Tuning a helical minibinder against serine acetyltransferase

The target is serine acetyltransferase from the Terrabacteria group, possibly a single domain of it: MKLFGAEIPTSVPVGEGFELAHGGFGVVVHSKSQIGKRVKIYPGVTLGRADIYRPASESRFEGIVIEDDVILAPGAKVLCKEGVLMVRRGTVVGANAVLLESTGENEIWAGMPARCVGKRE

The starting design is a 79-residue minibinder: SDEIEEYFAGLDAEEAYRLLRQMVRTAMAMGPRNPLARREMRILYRILRLLANKPDYSPDERQRFRRLLRVARRFLRSQ

Backbone model:
């Protein structure tokens, strides 16, 4: 059953201060995700597999970790090709960015595909 | 790039439409003079054109992507 706003499985750990902006409209989070403290997720964000051409039984996708103080701006797509994709603490993933790889800490990522365009201070 | 196009082409039409419509609307909200929004819309335009001509989608599905394609084109032509 799809809830208003967001689809976040109850199995996904969510840290203190997590904020789902504007009710999380259009947000979809894969069950193998973890969400840290004070994370902000805006409408239209997707956390999911990048290898959708494979059946789930053949996927090498293991998880997505959103660390503390991360901001996922409207429409950002965090798509893990294999293993674990880490969005490190303090990082901002910009509007409509398509992130296909792990980040460093306190970075700003933008574009399709997303690239680091700066540091957050 | 090719990875982004492959991702969207691998979705069924309904899911691709849902995501791309959201992304088009997000880029529009950033404004037609915003350089990032224009760069994003150019990429979205390419993806929409690909899906509007995808042979394994139904005619109705392809038409939905054509409507979004027209929205993207109008945005890119504005100043």
């Amino acid at each position: 059953m799809k809830l208003f706003g967001a689809e976040i499985p109850t199995s996904v750990p969510v840290g203190e201060g997590f904020e789902l902006a504007h009710g999380g409209f259009g947000v979809v989070v894969h069950s193998k995700s973890q969400i840290g403290k004070r994370v902000k997720i805006y409408p239209g964000v997707t956390l999911g597999r990048a290898d959708i051409y494979r059946p789930a039984s053949e996927s090498r996708f293991e998880g997505i970790v959103i660390e503390d103080d991360v901001i996922l701006a409207p429409g950002a797509k965090v798509l893990c090709k294999e293993g674990v994709l880490m969005v490190r603490r303090g990082t901002v993933v910009g509007a409509n960015a398509v992130l296909l790889e792990s980040t460093g800490e306190n970075e700003i990522w933008a574009g399709m595909p997303a690239r680091c365009v700066g540091k957050r201070e | 790039s090719d990875e982004i196009e492959e991702y969207f082409a691998g979705l069924d039409a309904e899911e691709a439409y849902r995501l791309l419509r959201q992304m088009v609307r997000t880029a529009m909200a950033m404004g037609p003079r915003n350089p990032l929004a224009r760069r994003e819309m150019r990429i979205l335009y390419r993806i929409l054109r690909l899906l509007a001509n995808k042979p394994d989608y139904s005619p109705d599905e392809r038409q939905r992507f054509r409507r979004l394609l027209r929205v993207a084109r109008r945005f890119l032509r504005s100043q």

The site spans strands and loops of the target. The binder's first helix lies against a mostly nonpolar surface including target I52, L79, V98 and L100, and makes a salt bridge to target K81. Its second helix meets target P74, K77 and N96, while all three interface helices reach target M112.

All structures and outcomes here come from computation, not from an assay. Each step makes one or more replacements in the template, meaning the best binder so far, and is judged against it.

Step 1 is E40→N in helix 3, where the glutamate hydrogen-bonds to target N96 and rests against target M112. Predicted affinity is much higher, and this becomes the template. The asparagine keeps the same partners. A shorter, neutral side chain may fit better in this background, but the contacts do not explain the size of the gain.

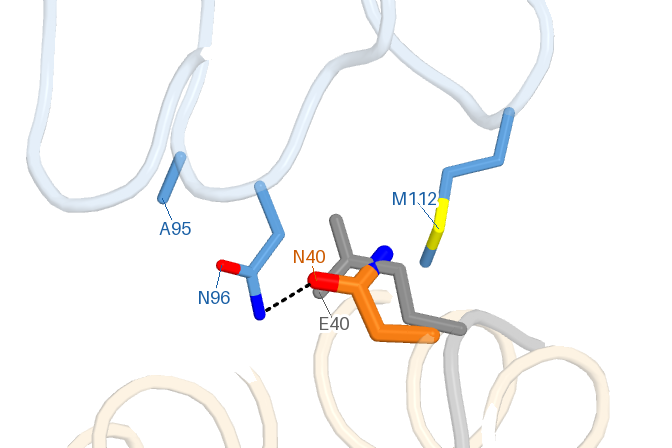
E40→N near target A95, N96 and M112, with the old side chain gray, the new one orange and target residues blue. In every panel, a dashed line is a polar contact in that particular model; a bond that most other predictions lack is treated as absent in the text.

Step 2 tries L19→I in helix 2, at a leucine lying against target K77. Predicted affinity is about the same, so the template stays. Isoleucine only grazes the lysine, which suggests that the leucine's packing contributes little.

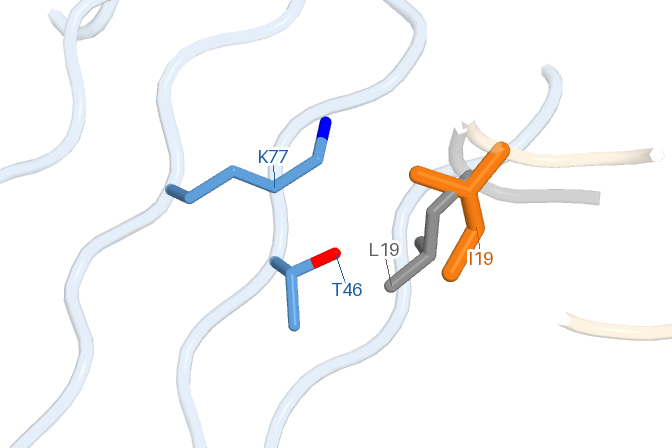
L19→I beside target T46 and K77.

Step 3 makes T26→L, further along helix 2, where threonine sits against target P74 and N96. The variant is predicted to bind much more weakly. Leucine keeps both neighbors and also reaches target A95, so extra contact is no guarantee of improvement. The larger side chain probably crowds these loops.

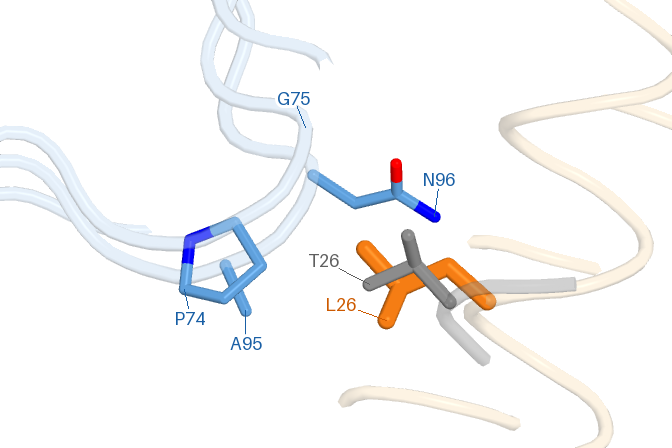
T26→L among target P74, G75, A95 and N96.

Step 4 is L19→Q, again replacing the leucine next to target K77. This design is predicted to bind more tightly and becomes the template. Glutamine still lies against the lysine. Elsewhere, binder R18 gains a hydrogen bond to the backbone of target G26, binder Q22 meets target G44, and binder M30 leaves target A95. An amide plausibly suits a charged neighbor better than leucine or isoleucine does, though the surrounding changes may also contribute.

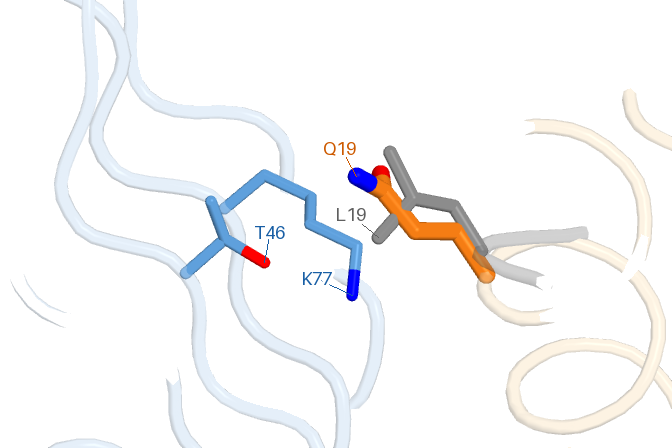
L19→Q beside target T46 and K77.

Step 5 tries T26→V at the threonine touching target P74 and N96. The model finds no real difference, and threonine stays. Valine has nearly the same shape and keeps the same contacts. Taken with the leucine result, this suggests that size matters more here than the hydroxyl.

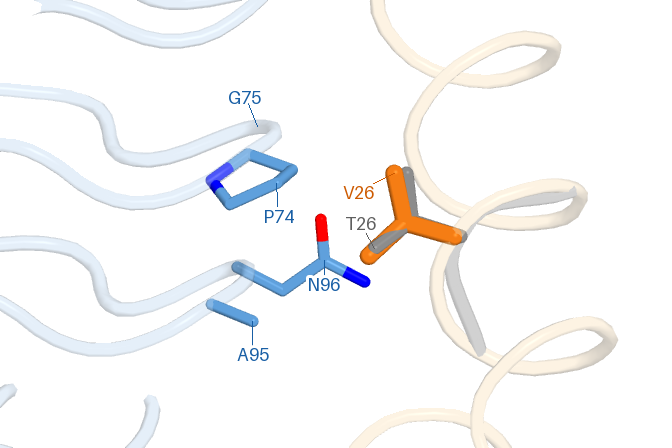
T26→V among target P74, G75, A95 and N96.

Step 6 combines I4→R/M23→L/I43→M. In helix 1, I4 nestles against target V98, M112 and P113. In helix 2, M23 touches target K77 and N96, with a backbone hydrogen bond to the latter, and in helix 3, I43 touches target M112. By the model, the variant is far less likely to bind. It has no reliable placement, so its contacts are unknown. Arginine in a nonpolar patch is a reasonable suspect, but this step cannot separate the replacements.

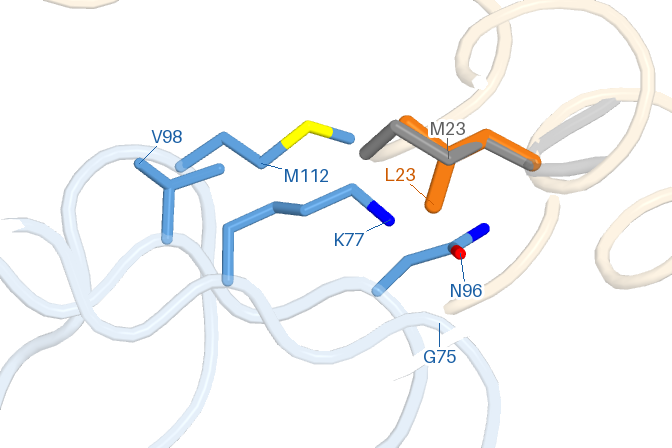
M23→L overlaid on the template's pose, with target G75, K77, N96, V98 and M112.

Step 7 is A27→S, at a helix 2 alanine that just brushes target N96. Predicted binding is essentially unchanged, and the template is retained. Serine hydrogen-bonds to that asparagine, and binder M30 regains contact with target A95. The new bond may only repay the cost of taking water away from the polar groups.

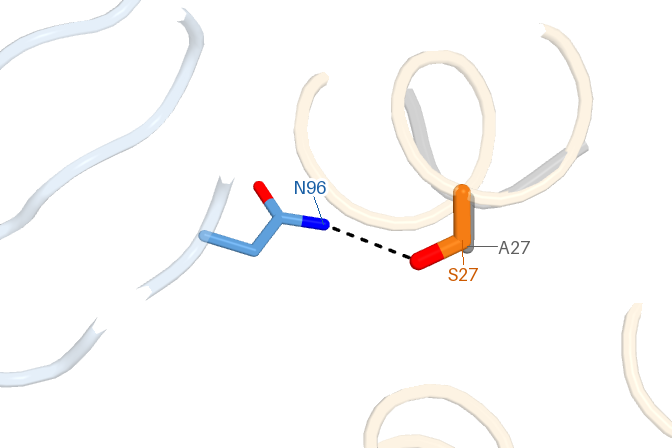
A27→S next to target N96.

Step 8 makes E3→D/R18→Q/N40→Y. Binder E3 forms the salt bridge with target K81 and touches target L100, R18 bonds to the backbone of target G26, and N40 bonds to target N96 beside target M112. The set is predicted to destabilize the complex greatly, and no trustworthy pose emerges. A shortened acid, a lost arginine bond or the bulky ring could each be responsible.

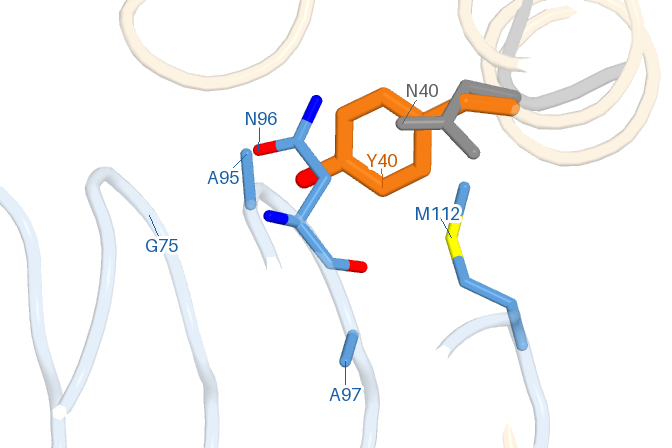
N40→Y overlaid on the template's pose, with target G75, A95, N96, A97 and M112.

Step 9 is G10→L/L11→D/Q22→E. Binder G10, at the end of helix 1, grazes target I52, L11 in the following loop leans on that same residue, and Q22 meets target G44. Predicted affinity is far lower, with the binder's position left uncertain. Putting aspartate against an isoleucine is probably costly, although losing the helix-ending glycine or adding charge at position 22 could matter too.

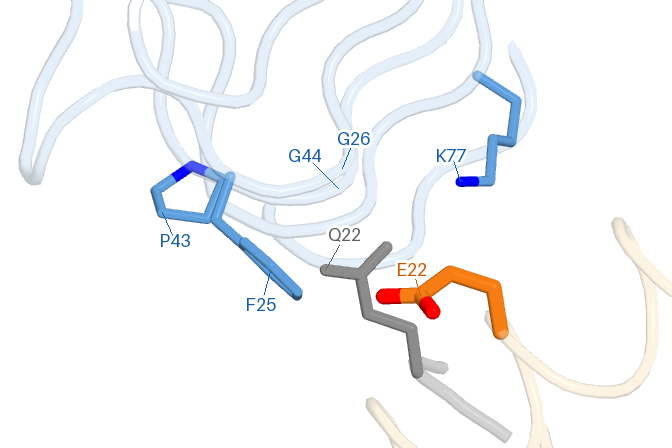
Q22→E with target F25, G26, P43, G44 and K77.

Step 10 tests N40→Y alone, replacing the asparagine that bonds to target N96 and touches target M112. The model predicts much weaker binding. Tyrosine hydrogen-bonds to the backbone of target A95 and G111 and presses against target N96, G111 and M112, but the binder shifts. Making room for the ring likely disturbs the wider fit. This replacement could be enough to account for step 8, though that does not clear its companions there.

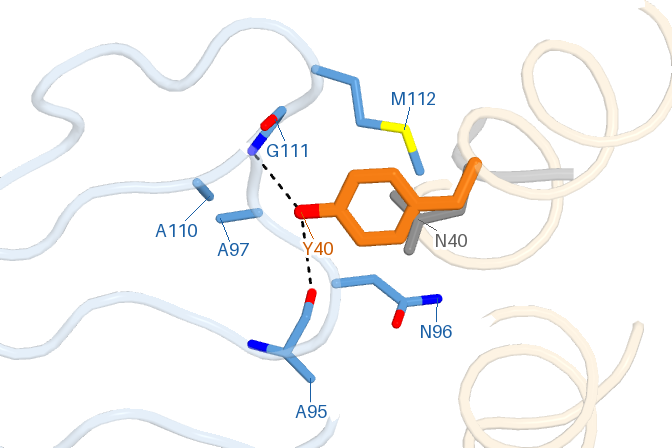
N40→Y among target A95, N96, A97, A110, G111 and M112.

Step 11 combines Y7→L/Q22→N/L44→A. The helix 1 tyrosine covers target I52 and L79, Q22 touches target G44, and L44 in helix 3 rests on target M112. Binding becomes far less likely by the model, which cannot settle on an arrangement. Every replacement shortens a contacting side chain, so lost packing is a plausible cause, with no single one isolated.

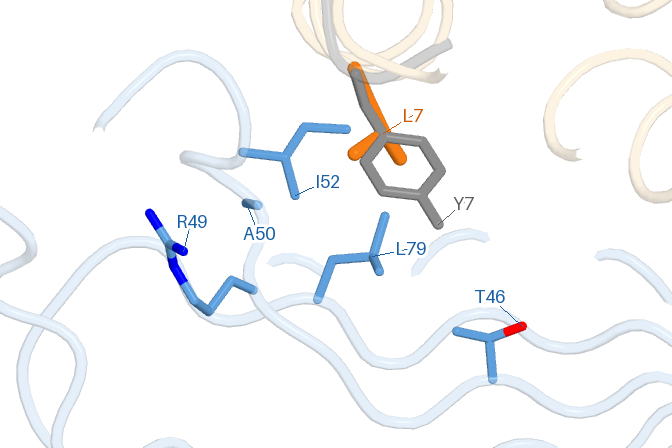
Y7→L overlaid on the template's pose, with target T46, R49, A50, I52 and L79.

Step 12 makes Y7→R/I43→F/L44→M, changing the tyrosine on target I52 and L79 along with two helix 3 residues on target M112. A large destabilization of the complex is predicted, and there is no dependable pose to inspect. Arginine may sit poorly on the nonpolar patch, or the reshaped helix 3 surface may no longer fit the target's methionine.

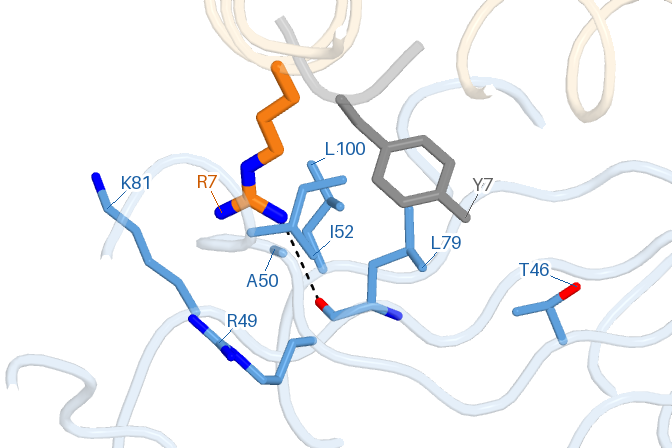
Y7→R with target T46, R49, A50, I52, L79, K81 and L100.

Step 13 is M30→K, at a helix 2 methionine with no consistent target contact in this template. Predicted affinity is lower, so methionine stays. The lysine only skims target A95, and the contacts offer no clear explanation for the loss.

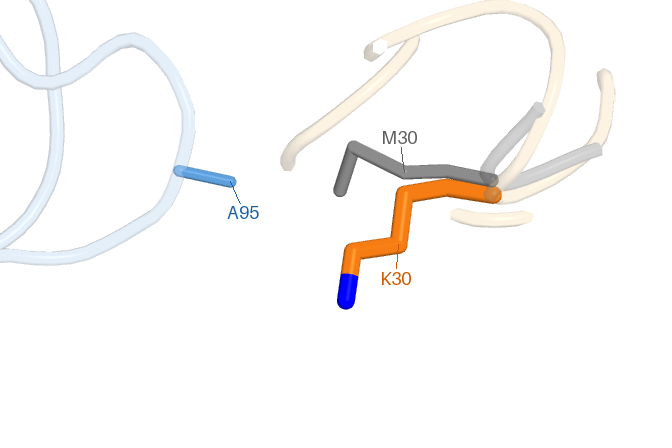
M30→K near target A95.

Step 14 tries N40→W at the asparagine adjoining target N96 and M112. This variant is predicted to bind far more weakly and cannot be placed with confidence. Together with the tyrosine result, it suggests that a large aromatic ring does not fit here.

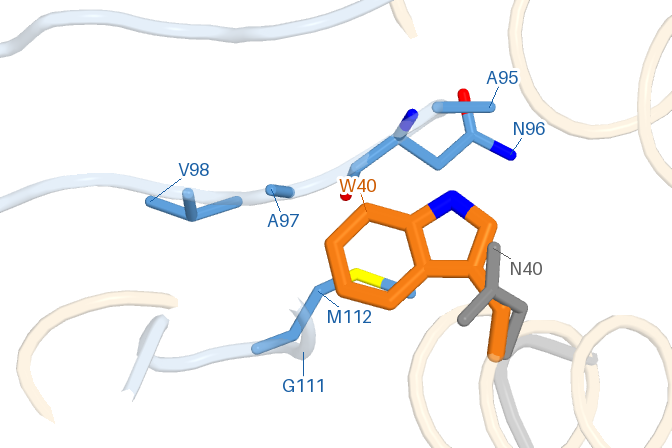
N40→W overlaid on the template's pose, with target A95, N96, A97, V98, G111 and M112.

Step 15 makes Y7→D, replacing only the ring that lies over target I52 and L79. Predicted affinity drops steeply, and the bound geometry is unresolved. A small, charged aspartate presumably cannot cover that nonpolar surface. Losing the tyrosine may therefore have contributed in steps 11 and 12 as well.

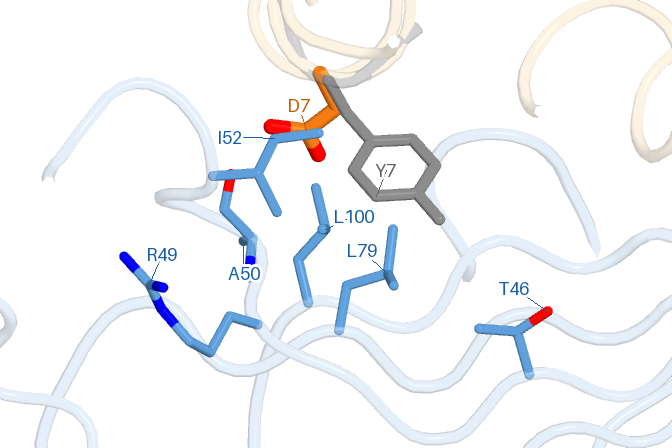
Y7→D overlaid on the template's pose, with target T46, R49, A50, I52, L79 and L100.

Step 16 is N40→E, restoring the starting residue where asparagine bonds to target N96 and touches target M112. Predicted affinity hardly moves, and asparagine stays. Glutamate makes the same contacts. The result is surprising given the large gain in step 1. The template has since acquired Q19, so the effect may depend on background, or the predictions may simply vary. Either way, these steps do not establish a general penalty for charge at position 40.

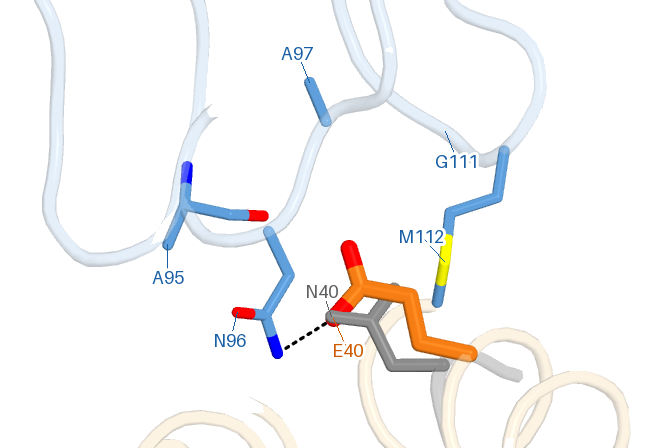
N40→E among target A95, N96, A97, G111 and M112.

Step 17 combines E6→R/A27→S/I43→T. In helix 1, E6 has no persistent target contact, while A27 brushes target N96 and I43 rests on target M112. The combination is predicted to stabilize the complex and becomes the template. Arginine lies against target Y53 and hydrogen-bonds to it, serine bonds to target N96, and threonine keeps the contact with target M112. Binder Q19 switches from packing to hydrogen bonding with target K77, and binder L36 meets target A110, while binder R18 and Q22 let go of target G26 and G44. Since serine alone made little difference, the arginine is an appealing explanation, but no variant isolates it.

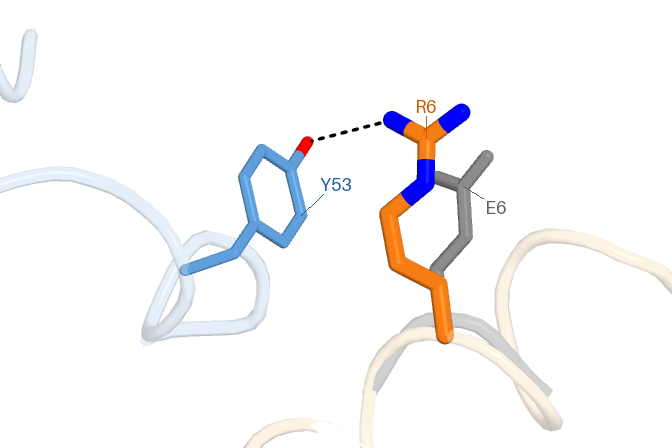
E6→R beside target Y53.

Step 18 tests M23→L alone. The methionine now touches target K77, N96 and M112, with a backbone hydrogen bond to target N96. Predicted affinity is much lower, and the template stands. Leucine keeps that bond and the packing against target K77 and N96, but trades target M112 for G75. Binder Q19 reverts from bonding to packing with target K77, and binder R18 regains target G26. Methionine's longer, unbranched chain probably spans this space better, and its loss may also have hurt in step 6.

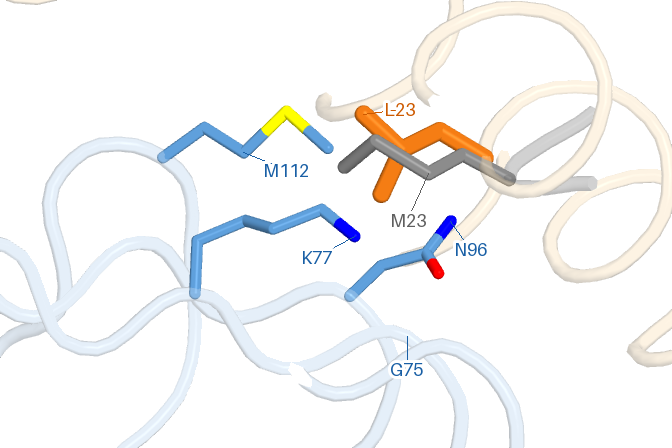
M23→L among target G75, K77, N96 and M112.

The best design is the one from step 17, carrying E6→R/L19→Q/A27→S/E40→N/I43→T, and it is predicted to bind much more tightly than the start: SDEIERYFAGLDAEEAYRQLRQMVRTSMAMGPRNPLARRNMRTLYRILRLLANKPDYSPDERQRFRRLLRVARRFLRSQ

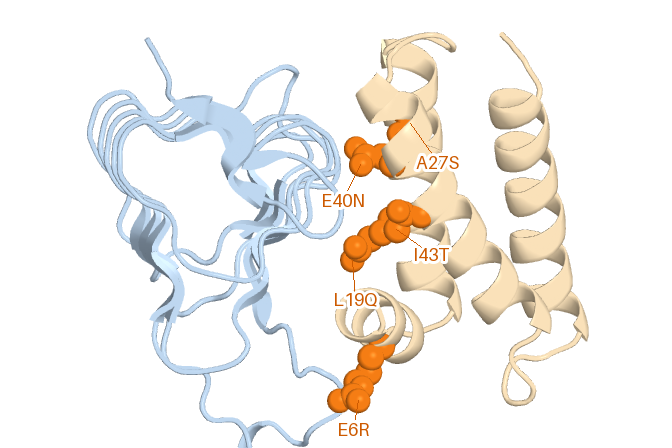
The whole final complex, with the target pale blue, the binder pale orange and side chains that differ from the start as orange spheres.

The predictions favor a binder that covers this target's nonpolar patches and offers polar partners alongside them. In the confidently modelled final interface, binder Y7 covers target A50, I52 and L79, and binder M23 reaches across target K77, N96 and M112. Single replacements support keeping the aromatic ring at 7 and the flexible methionine at 23. Binder I4 and L44 on target M112, L11 on target I52, and the E3 salt bridge to target K81 also look worth preserving, though they were changed only in groups.

Around target N96, the predictions favor modest bulk: threonine or valine at binder position 26, alanine or serine at 27, and asparagine at 40, where glutamate does comparably in one background. They prefer glutamine at 19 beside target K77, and support arginine at 6, facing target Y53, as part of a set with binder S27 and T43. They argue against aspartate at 7, leucine at 23 or 26, lysine at 30 and large aromatic rings at 40, even where the replacement adds contacts.